The target is a tail protein from metagenomes, possibly a single domain of it: MADELRIGVTMSFEKGGAKARRAEHIEVDVTGDAFNHDVQSVGTTEEQLAQGADLGTPGYCFLKNMDSTNYVEVGSTTGVYDIKLLAGEVALYRHNSATIYAKANTAACLVEYFLIEA

The starting binder is an antibody Fv: VH: EVQLVQSGAEVKKPGESLKISCKGSGYDFTKFSIGWVRQMPGKGLEWMGDIFPAYSYITYSEKFKVQVTISADKSISTAYLQWSSLKASDTAMYYCARRNYYKEYGHGLALDYWGQGTLVTVSS VL: DIVMTQTPLSLSVTPGQPASISCRSSQSLLLGSGSTNLHWYLQKPGQSPQLLIYKVSNRASGVPDRFSGSGSGTDFTLKISRVEAEDVGVYYCSQHMFLLSTFGQGTKVEIK

Folding the sequences together gives this model.
């Protein structure tokens, strides 16, 4: 048991004189020993993000919508999408199911994803 | 029609720099990656790396990561392969090829269209 | 790295006879989605490589139906039902998984 996964996150917001900033660095113990890093074309019909045979359950996930125009919705259950990535946006979170489902709105989006086994 | 046209053959000496090019036409250059493949004389194919030109995201083979630089200029639909200091062991044919990530154009992430190759000869 | 191993490395065939080329990967190429990104290329003498078969068994445009691919997991096969003179060249299997590609060593096919 070691801190195999390191995550650094910064979010800064300024508007109309109001400012907010959060920065966190965390180290996470990873029980699993597999990871996948790939790019997939996510079409307008729901599909699973592909996992390698050795990756059991996804834990922490990094996702990026590489499209310049269209958005991608992401979820843990077919037909239910809790995450929306507009063009160029990213998400970083612990996924709460065995599979990741995604769907683009109007045309296929290339999605970069980095999955760490739970 | 999809075409990849590479720059002409090069004859160089060890220690010289070189940048060879691959120009894509007949498709949206920013929607596909370009892969570079080396073939040493009398040998098989070796994948060197891919670039996604839309934002210059590059994935290198570990073998080639420090030996070459891959880049692209999407405004002129051109990918590049570059050496800062050539060695005699860099003598080879270099191919560029298009990789299709979109399901509707051809599945499987295959290299579906190939350039004609650029022969690089490095000798003293 | 995923190692792709082809056998045989050289094959001499009488015209009209079948040929079979094996490709083995050092780890499974099966993705959780059920997809397998295993491809075959042909490099004819003096030419650039060309895509022959993609995703195990799908023929690229213009490829004759005497070419077929099969296999799963770690073991894949390319078959030519009746070899013709124009089929001479070096055949490569290849994988592209997780942003990384590797090629097999190549199988040189010649006419006797």
């Amino acid at each position: 048991m070691a801190d195999e996964l390191r995550i650094g996150v910064t979010m800064s917001f300024e508007k109309g004189g109001a400012k907010a900033r959060r920065a966190e660095h965390i180290e996470v113990d990873v029980t699993g020993d597999a990871f996948n890093h790939d790019v997939q074309s996510v079409g307008t019909t729901e599909e699973q993000l592909a996992q390698g045979a050795d990756l059991g359950t996804p834990g922490y996930c990094f996702l990026k919508n590489m499209d310049s125009t269209n958005y991608v919705e992401v979820g843990s259950t077919t037909g239910v999408y809790d995450i929306k990535l507009l063009a160029g946006e990213v998400a970083l979170y612990r996924h709460n199911s065995a599979t990741i489902y995604a769907k683009a709105n109007t045309a296929a989006c290339l999605v970069e994803y980095f999955l760490i086994e739970a | 029609e999809v075409q990849l046209v590479q720059s002409g053959a090069e004859v160089k000496k060890p220690g010289e720099s070189l940048k060879i090019s691959c120009k894509g036409s007949g498709y949206d250059f920013t929607k596909f990656s370009i892969g570079w493949v080396r073939q040493m004389p009398g040998k098989g194919l070796e994948w060197m790396g891919d670039i996604f030109p839309a934002y210059s995201y590059i994935t290198y083979s570990e073998k080639f990561k420090v030996q070459v630089t891959i880049s692209a200029d999407k405004s002129i639909s051109t990918a590049y392969l570059q050496w800062s200091s050539l060695k005699a062991s860099d003598t080879a044919m270099y191919y560029c090829a298009r990789r299709n990530y979109y399901k509707e154009y051809g599945h499987g992430l295959a290299l579906d269209y190939w350039g004609q190759g650029t022969l690089v000869t490095v000798s003293s | 790295d995923i190692v792709m191993t082809q056998t045989p490395l050289s094959l001499s065939v009488t015209p009209g006879q079948p040929a079979s080329i094996s490709c083995r990967s050092s780890q499974s190429l099966l993705l959780g989605s059920g997809s397998t990104n295993l491809h075959w290329y042909l490099q004819k003498p003096g030419q650039s490589p060309q895509l022959l078969i993609y995703k195990v068994s799908n023929r690229a445009s213009g490829v004759p139906d005497r070419f077929s691919g099969s296999g799963s997991g770690t073991d894949f096969t390319l078959k030519i039902s009746r070899v013709e003179a124009e089929d001479v060249g070096v055949y490569y299997c290849s994988q592209h998984m997780f942003l990384l590609s590797t090629f097999g060593q190549g199988t040189k096919v010649e006419i006797k």

The site spans target strands carrying Asn36 to Val39, Leu110 and Glu112, and neighboring loops that include Glu47 to Asp54 and Met66. Binder residues are marked heavy or light and numbered sequentially along each chain. All structures and outcomes here are computed, not measured. Each design is compared with the reference, the best so far, which is initially the starting binder.

Light Leu99, in CDR-L3, rests against target His37, Asp38 and Val39. What does light L99Y do?

Prediction: The design ranks far lower, with no reliable pose. A tyrosine ring may be too bulky to sit against this strand.

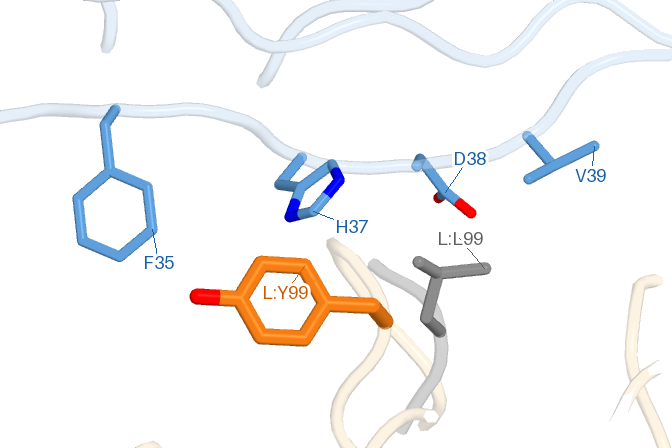
Light L99Y, with the old side chain gray, the new one orange, and target Phe35, His37, Asp38 and Val39 blue. These views use one predicted model apiece and draw its polar contacts as dashes; the text goes by what most predictions agree on, which may be fewer bonds.

Light Leu99 touches the target's acidic Asp38. How does a positive charge, light L99K, fare?

Prediction: Predicted affinity is far lower, and the binder cannot be placed with confidence. Burying a charge probably costs more than the nearby acid repays.

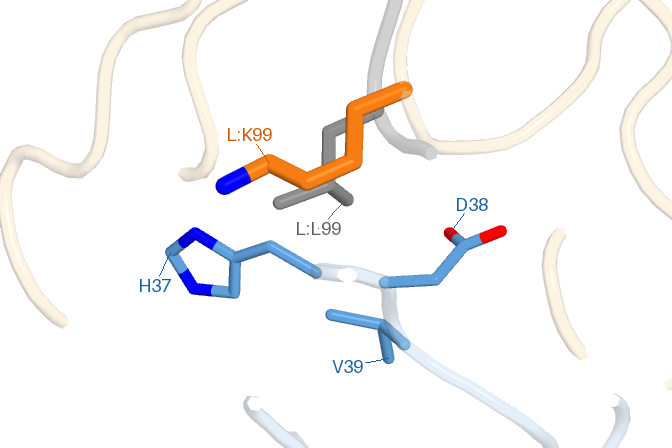
Light L99K beside target His37, Asp38 and Val39.

What if light L99H puts a compact ring against the same target strand?

Prediction: This also ranks far lower, without a dependable pose. Flat, polar histidine seems a poor substitute for branched, nonpolar leucine.

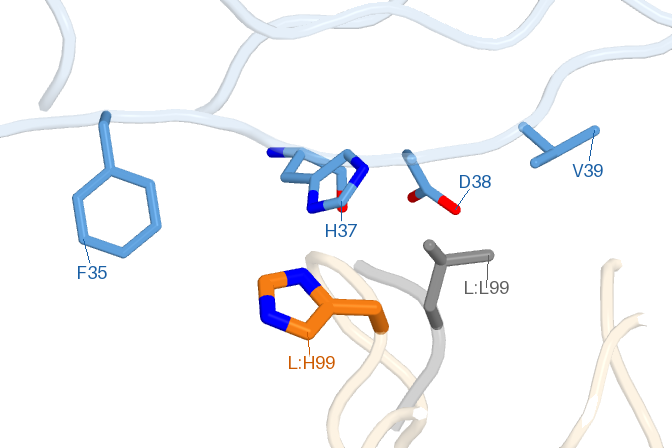
Light L99H with target Phe35, His37, Asp38 and Val39.

Heavy Tyr102, in CDR-H3, covers target Ala108 and Leu110. What follows from heavy Y102G together with light L99M at the strand contact?

Prediction: The pair ranks far lower, and its placement is uncertain. Glycine removes the ring and may loosen the loop, but this design alone cannot apportion the loss.

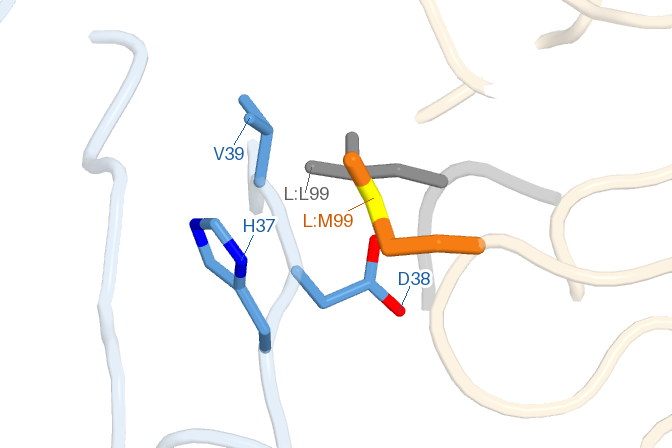
Light L99M near target His37, Asp38 and Val39.

Heavy Tyr55, in CDR-H2, lies against target Met66, while light Met97, in CDR-L3, grazes target Asp38. How do heavy Y55N and light M97F compare?

Prediction: Predicted affinity is lower, with no trustworthy pose. Either lost nonpolar contact or crowding by the new phenylalanine could be responsible.

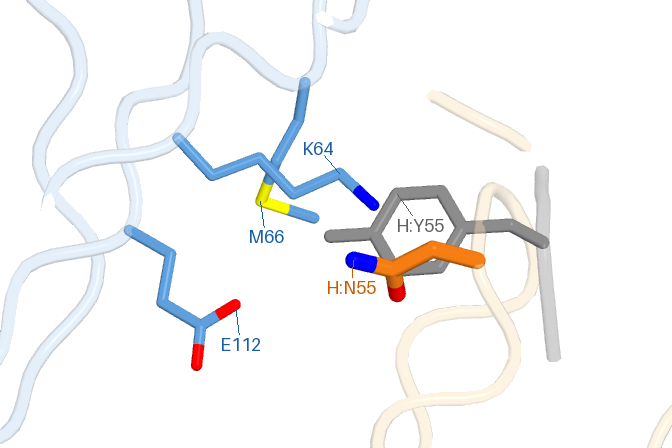
Heavy Y55N with target Lys64, Met66 and Glu112.

Light Leu30, in CDR-L1, only brushes target Ala53. What happens when light L30V accompanies heavy Y102S, which replaces the ring over target Ala108 and Leu110?

Prediction: The design ranks lower and yields no clear pose. Serine may be too small and polar for that patch, though valine could contribute.

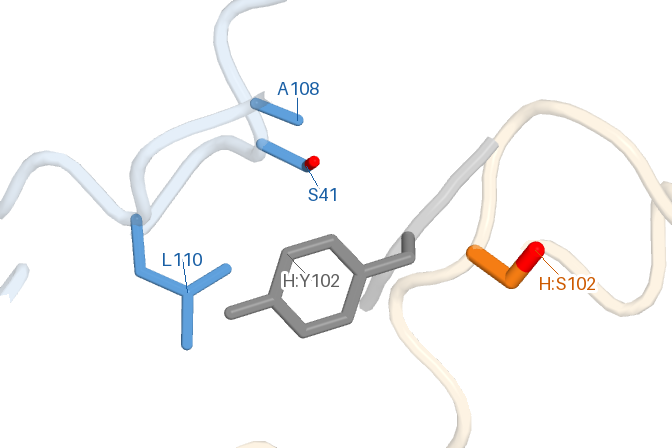
Heavy Y102S with target Ser41, Ala108 and Leu110.

Heavy Glu104, in CDR-H3, scarcely reaches target Ala108. What about neutralizing it with heavy E104Q, alongside light L99M at the strand contact?

Prediction: Predicted affinity is far lower. No reliable pose emerges, so contacts cannot explain the size of the drop.

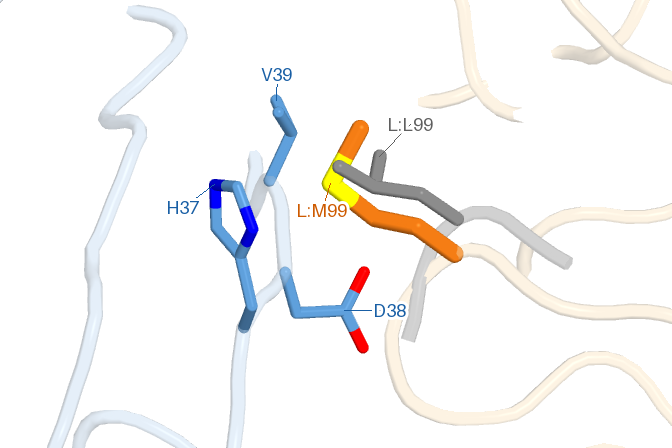
Light L99M and target His37, Asp38 and Val39.

Light Gly32, in CDR-L1, hydrogen-bonds backbone to backbone with target Gln51, and heavy Tyr55 meets target Met66. Where do light G32Q and heavy Y55S place the design?

Prediction: It ranks about level, and the reference stays. Light Gln32 keeps the backbone bond, leans on target Gln51 and hydrogen-bonds to target Gln48. Heavy Ser55 hardly reaches target Met66, and light Leu31 loses its contact with target Ala50. Gains and losses may cancel.

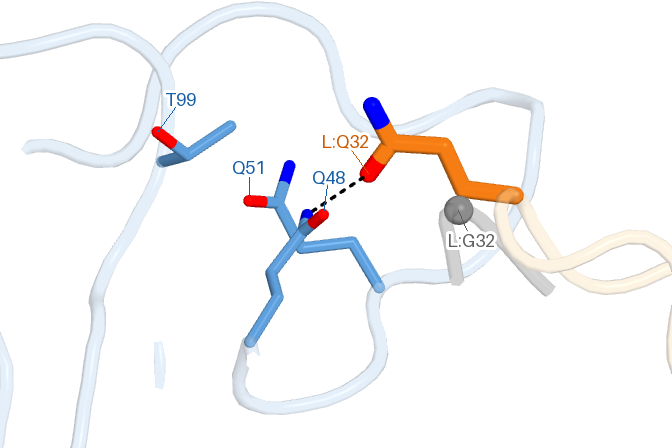
Light G32Q with target Gln48, Gln51 and Thr99.

Heavy Y55I trades the ring against target Met66 for a branched hydrocarbon. What is the effect?

Prediction: Predicted affinity is essentially unchanged, and the change is not kept. Isoleucine contacts target Lys64 and Met66, suggesting that nonpolar bulk serves here without a ring.

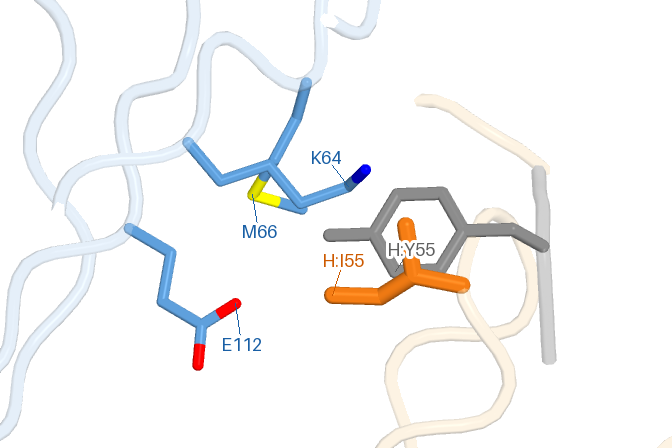
Heavy Y55I beside target Lys64, Met66 and Glu112.

What does light L99M do alone, replacing the leucine on target His37 to Val39?

Prediction: It ranks lower, again without a dependable pose. Methionine is also nonpolar, so leucine's shape probably matters. The drop is milder than with heavy Y102G or E104Q added, suggesting that each had its own cost in those pairs.

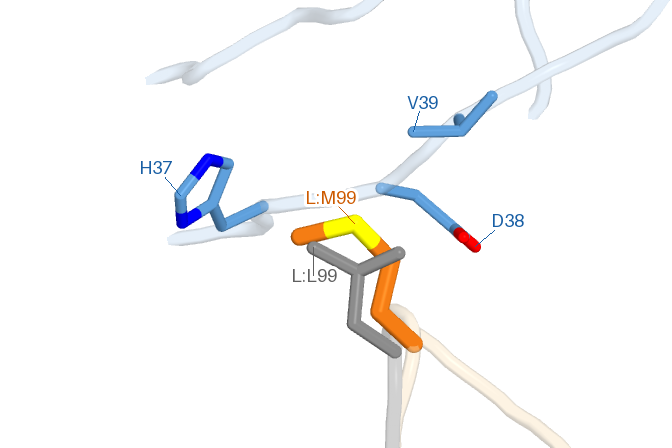
Light L99M next to target His37, Asp38 and Val39.

Light Phe98, in CDR-L3, nestles against target Asn36, His37, Asp38 and Gly52, and its backbone hydrogen-bonds to that aspartate. How does light F98P fare with heavy Y102F, which retains the ring that covers target Leu110?

Prediction: The design ranks far lower, its pose unresolved. Proline lacks both the aromatic ring and a backbone NH, a plausible cause, although the lost tyrosine hydroxyl is not tested separately.

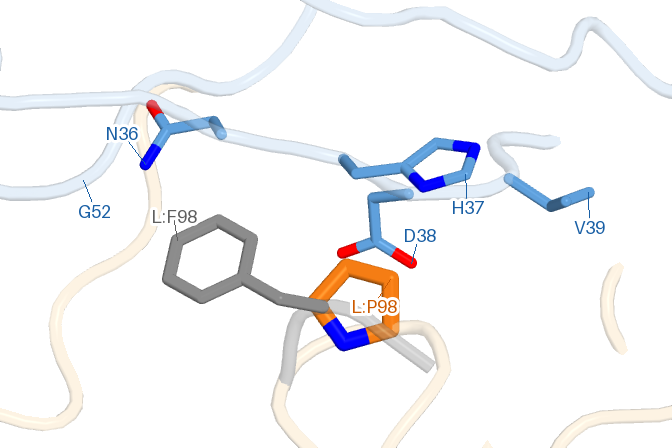
Light F98P laid onto the earlier design's pose, with target Asn36 to Val39 and Gly52.

Heavy Lys103, in CDR-H3, forms a salt bridge with target Glu47. What if heavy K103Q joins light F98Y, which adds a hydroxyl to the ring beside target Asn36 and Gly52?

Prediction: Predicted affinity is far lower, and no placement is convincing. Glutamine cannot form the salt bridge, and the hydroxyl may be hard to accommodate; either could matter.

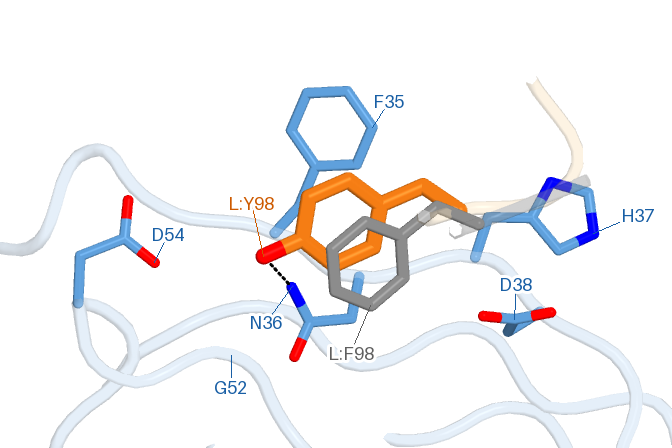
Light F98Y with target Phe35 to Asp38, Gly52 and Asp54.

Heavy Phe52, in CDR-H2, contacts target Val39, Met66 and Leu110, while light Leu31, in CDR-L1, touches target Ala50. What comes of heavy F52I with light L31Y?

Prediction: The design ranks higher and becomes the reference. Light Tyr31 hydrogen-bonds to target Asp38 and lies over Ala50 and Gln51. Heavy Ile52 retains only target Leu110, but heavy Tyr57 now covers target Val39 and Met66. Heavy Lys103 gains contact with target Ser41, while heavy Lys31 loses its salt bridge to target Asp67. The new bond and repacking may outweigh the losses, though neither change is isolated.

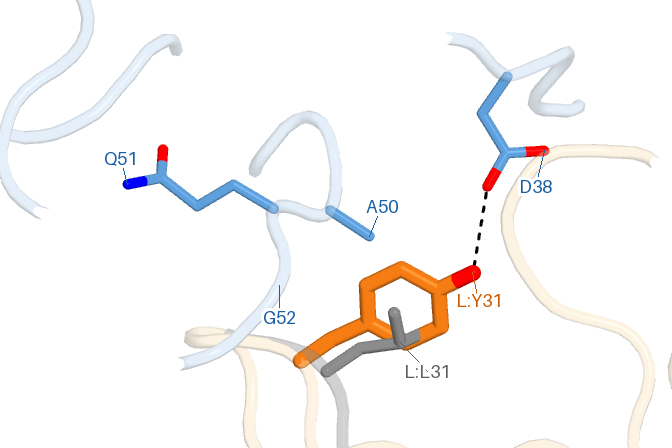
Light L31Y with target Asp38, Ala50, Gln51 and Gly52.

Light Phe98 now rests on target Asn36 and Gly52, and heavy Tyr102 still covers target Ala108 and Leu110. How do light F98K and heavy Y102R perform?

Prediction: Together they rank lower. Light Lys98 keeps the backbone bond to target Asp38 but lies against Phe35, and heavy Arg102 only skims target Ser41, Ala108 and Leu110. Light Leu30 gains contact with target Ala53, apparently too little to offset the lost aromatic packing.

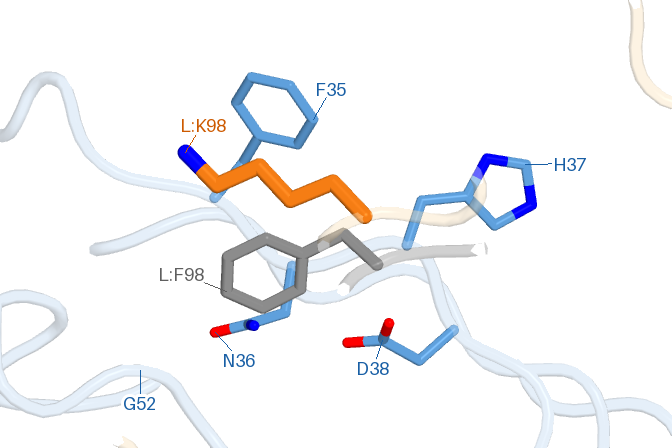
Light F98K with target Phe35 to Asp38 and Gly52.

Heavy Tyr57, in CDR-H2, contacts target Val39, Met66 and Glu112, hydrogen-bonding to the last. Light Ser33, in CDR-L1, grazes target Gln48 and Ala50. What do heavy Y57F and light S33N do?

Prediction: Predicted affinity is higher, and both changes carry forward. Heavy Phe57 keeps the packing without the hydrogen bond, and light Asn33 settles against target Ala50. The hydroxyl appears dispensable, but either change could supply the gain.

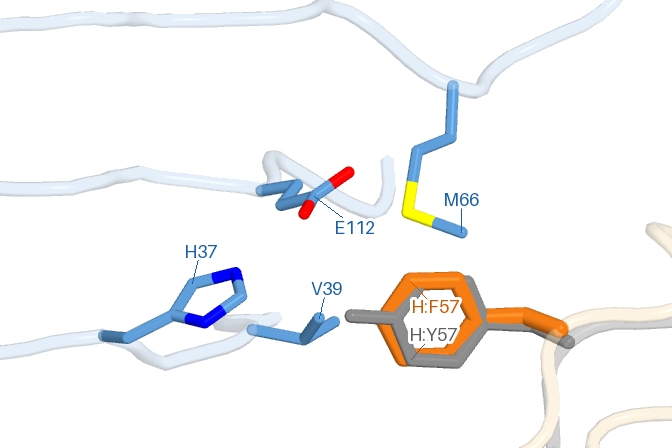
Heavy Y57F with target His37, Val39, Met66 and Glu112.

Light Gly32 still bonds through its backbone to target Gln51. What is the result of light G32S?

Prediction: It ranks higher and becomes the reference. Serine preserves that bond, fits against target Gln51, and adds hydrogen bonds to target Gln48 and the Gln51 backbone. A small hydroxyl side chain probably suits this polar loop by reaching partners that glycine cannot.

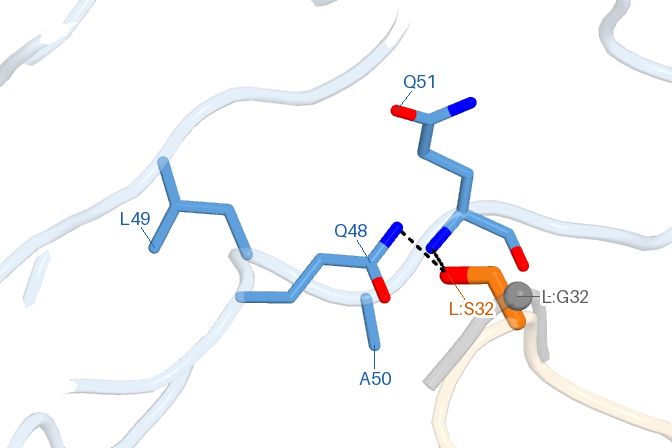
Light G32S with target Gln48, Leu49, Ala50 and Gln51.

The best design carries heavy F52I and Y57F with light L31Y, G32S and S33N. It ranks far higher than the start and has a confidently predicted interface.

Its sequence is: VH: EVQLVQSGAEVKKPGESLKISCKGSGYDFTKFSIGWVRQMPGKGLEWMGDIIPAYSFITYSEKFKVQVTISADKSISTAYLQWSSLKASDTAMYYCARRNYYKEYGHGLALDYWGQGTLVTVSS VL: DIVMTQTPLSLSVTPGQPASISCRSSQSLLYSNGSTNLHWYLQKPGQSPQLLIYKVSNRASGVPDRFSGSGSGTDFTLKISRVEAEDVGVYYCSQHMFLLSTFGQGTKVEIK

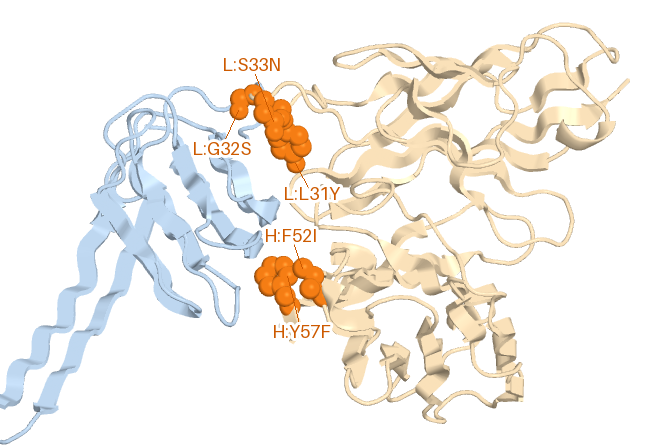
The whole final complex, with the target pale blue, the binder pale orange and side chains that differ from the start as orange spheres.

The predictions favor a binder that holds the target's Asn36 to Val39 strand with light Phe98 and Leu99, including the backbone bond to target Asp38. Along the target loop from Gln48 to Gln51, they favor a small hydrogen-bonding serine at light 32. Tyrosine at light 31, tested only in a pair, links that loop to target Asp38.

The target's nonpolar patch of Val39, Met66, Ala108 and Leu110 is best matched by hydrophobic or aromatic side chains: heavy Ile52, Phe57, Tyr101 and Tyr102, with tyrosine or isoleucine at heavy 55. Heavy Lys103 supplies a positive partner for target Glu47.

The predictions argue most clearly against replacing light Leu99, even with methionine. On the less direct evidence of paired changes, they also disfavor proline, tyrosine or lysine at light 98, small or charged residues at heavy 102, and neutralizing heavy Lys103 or Glu104.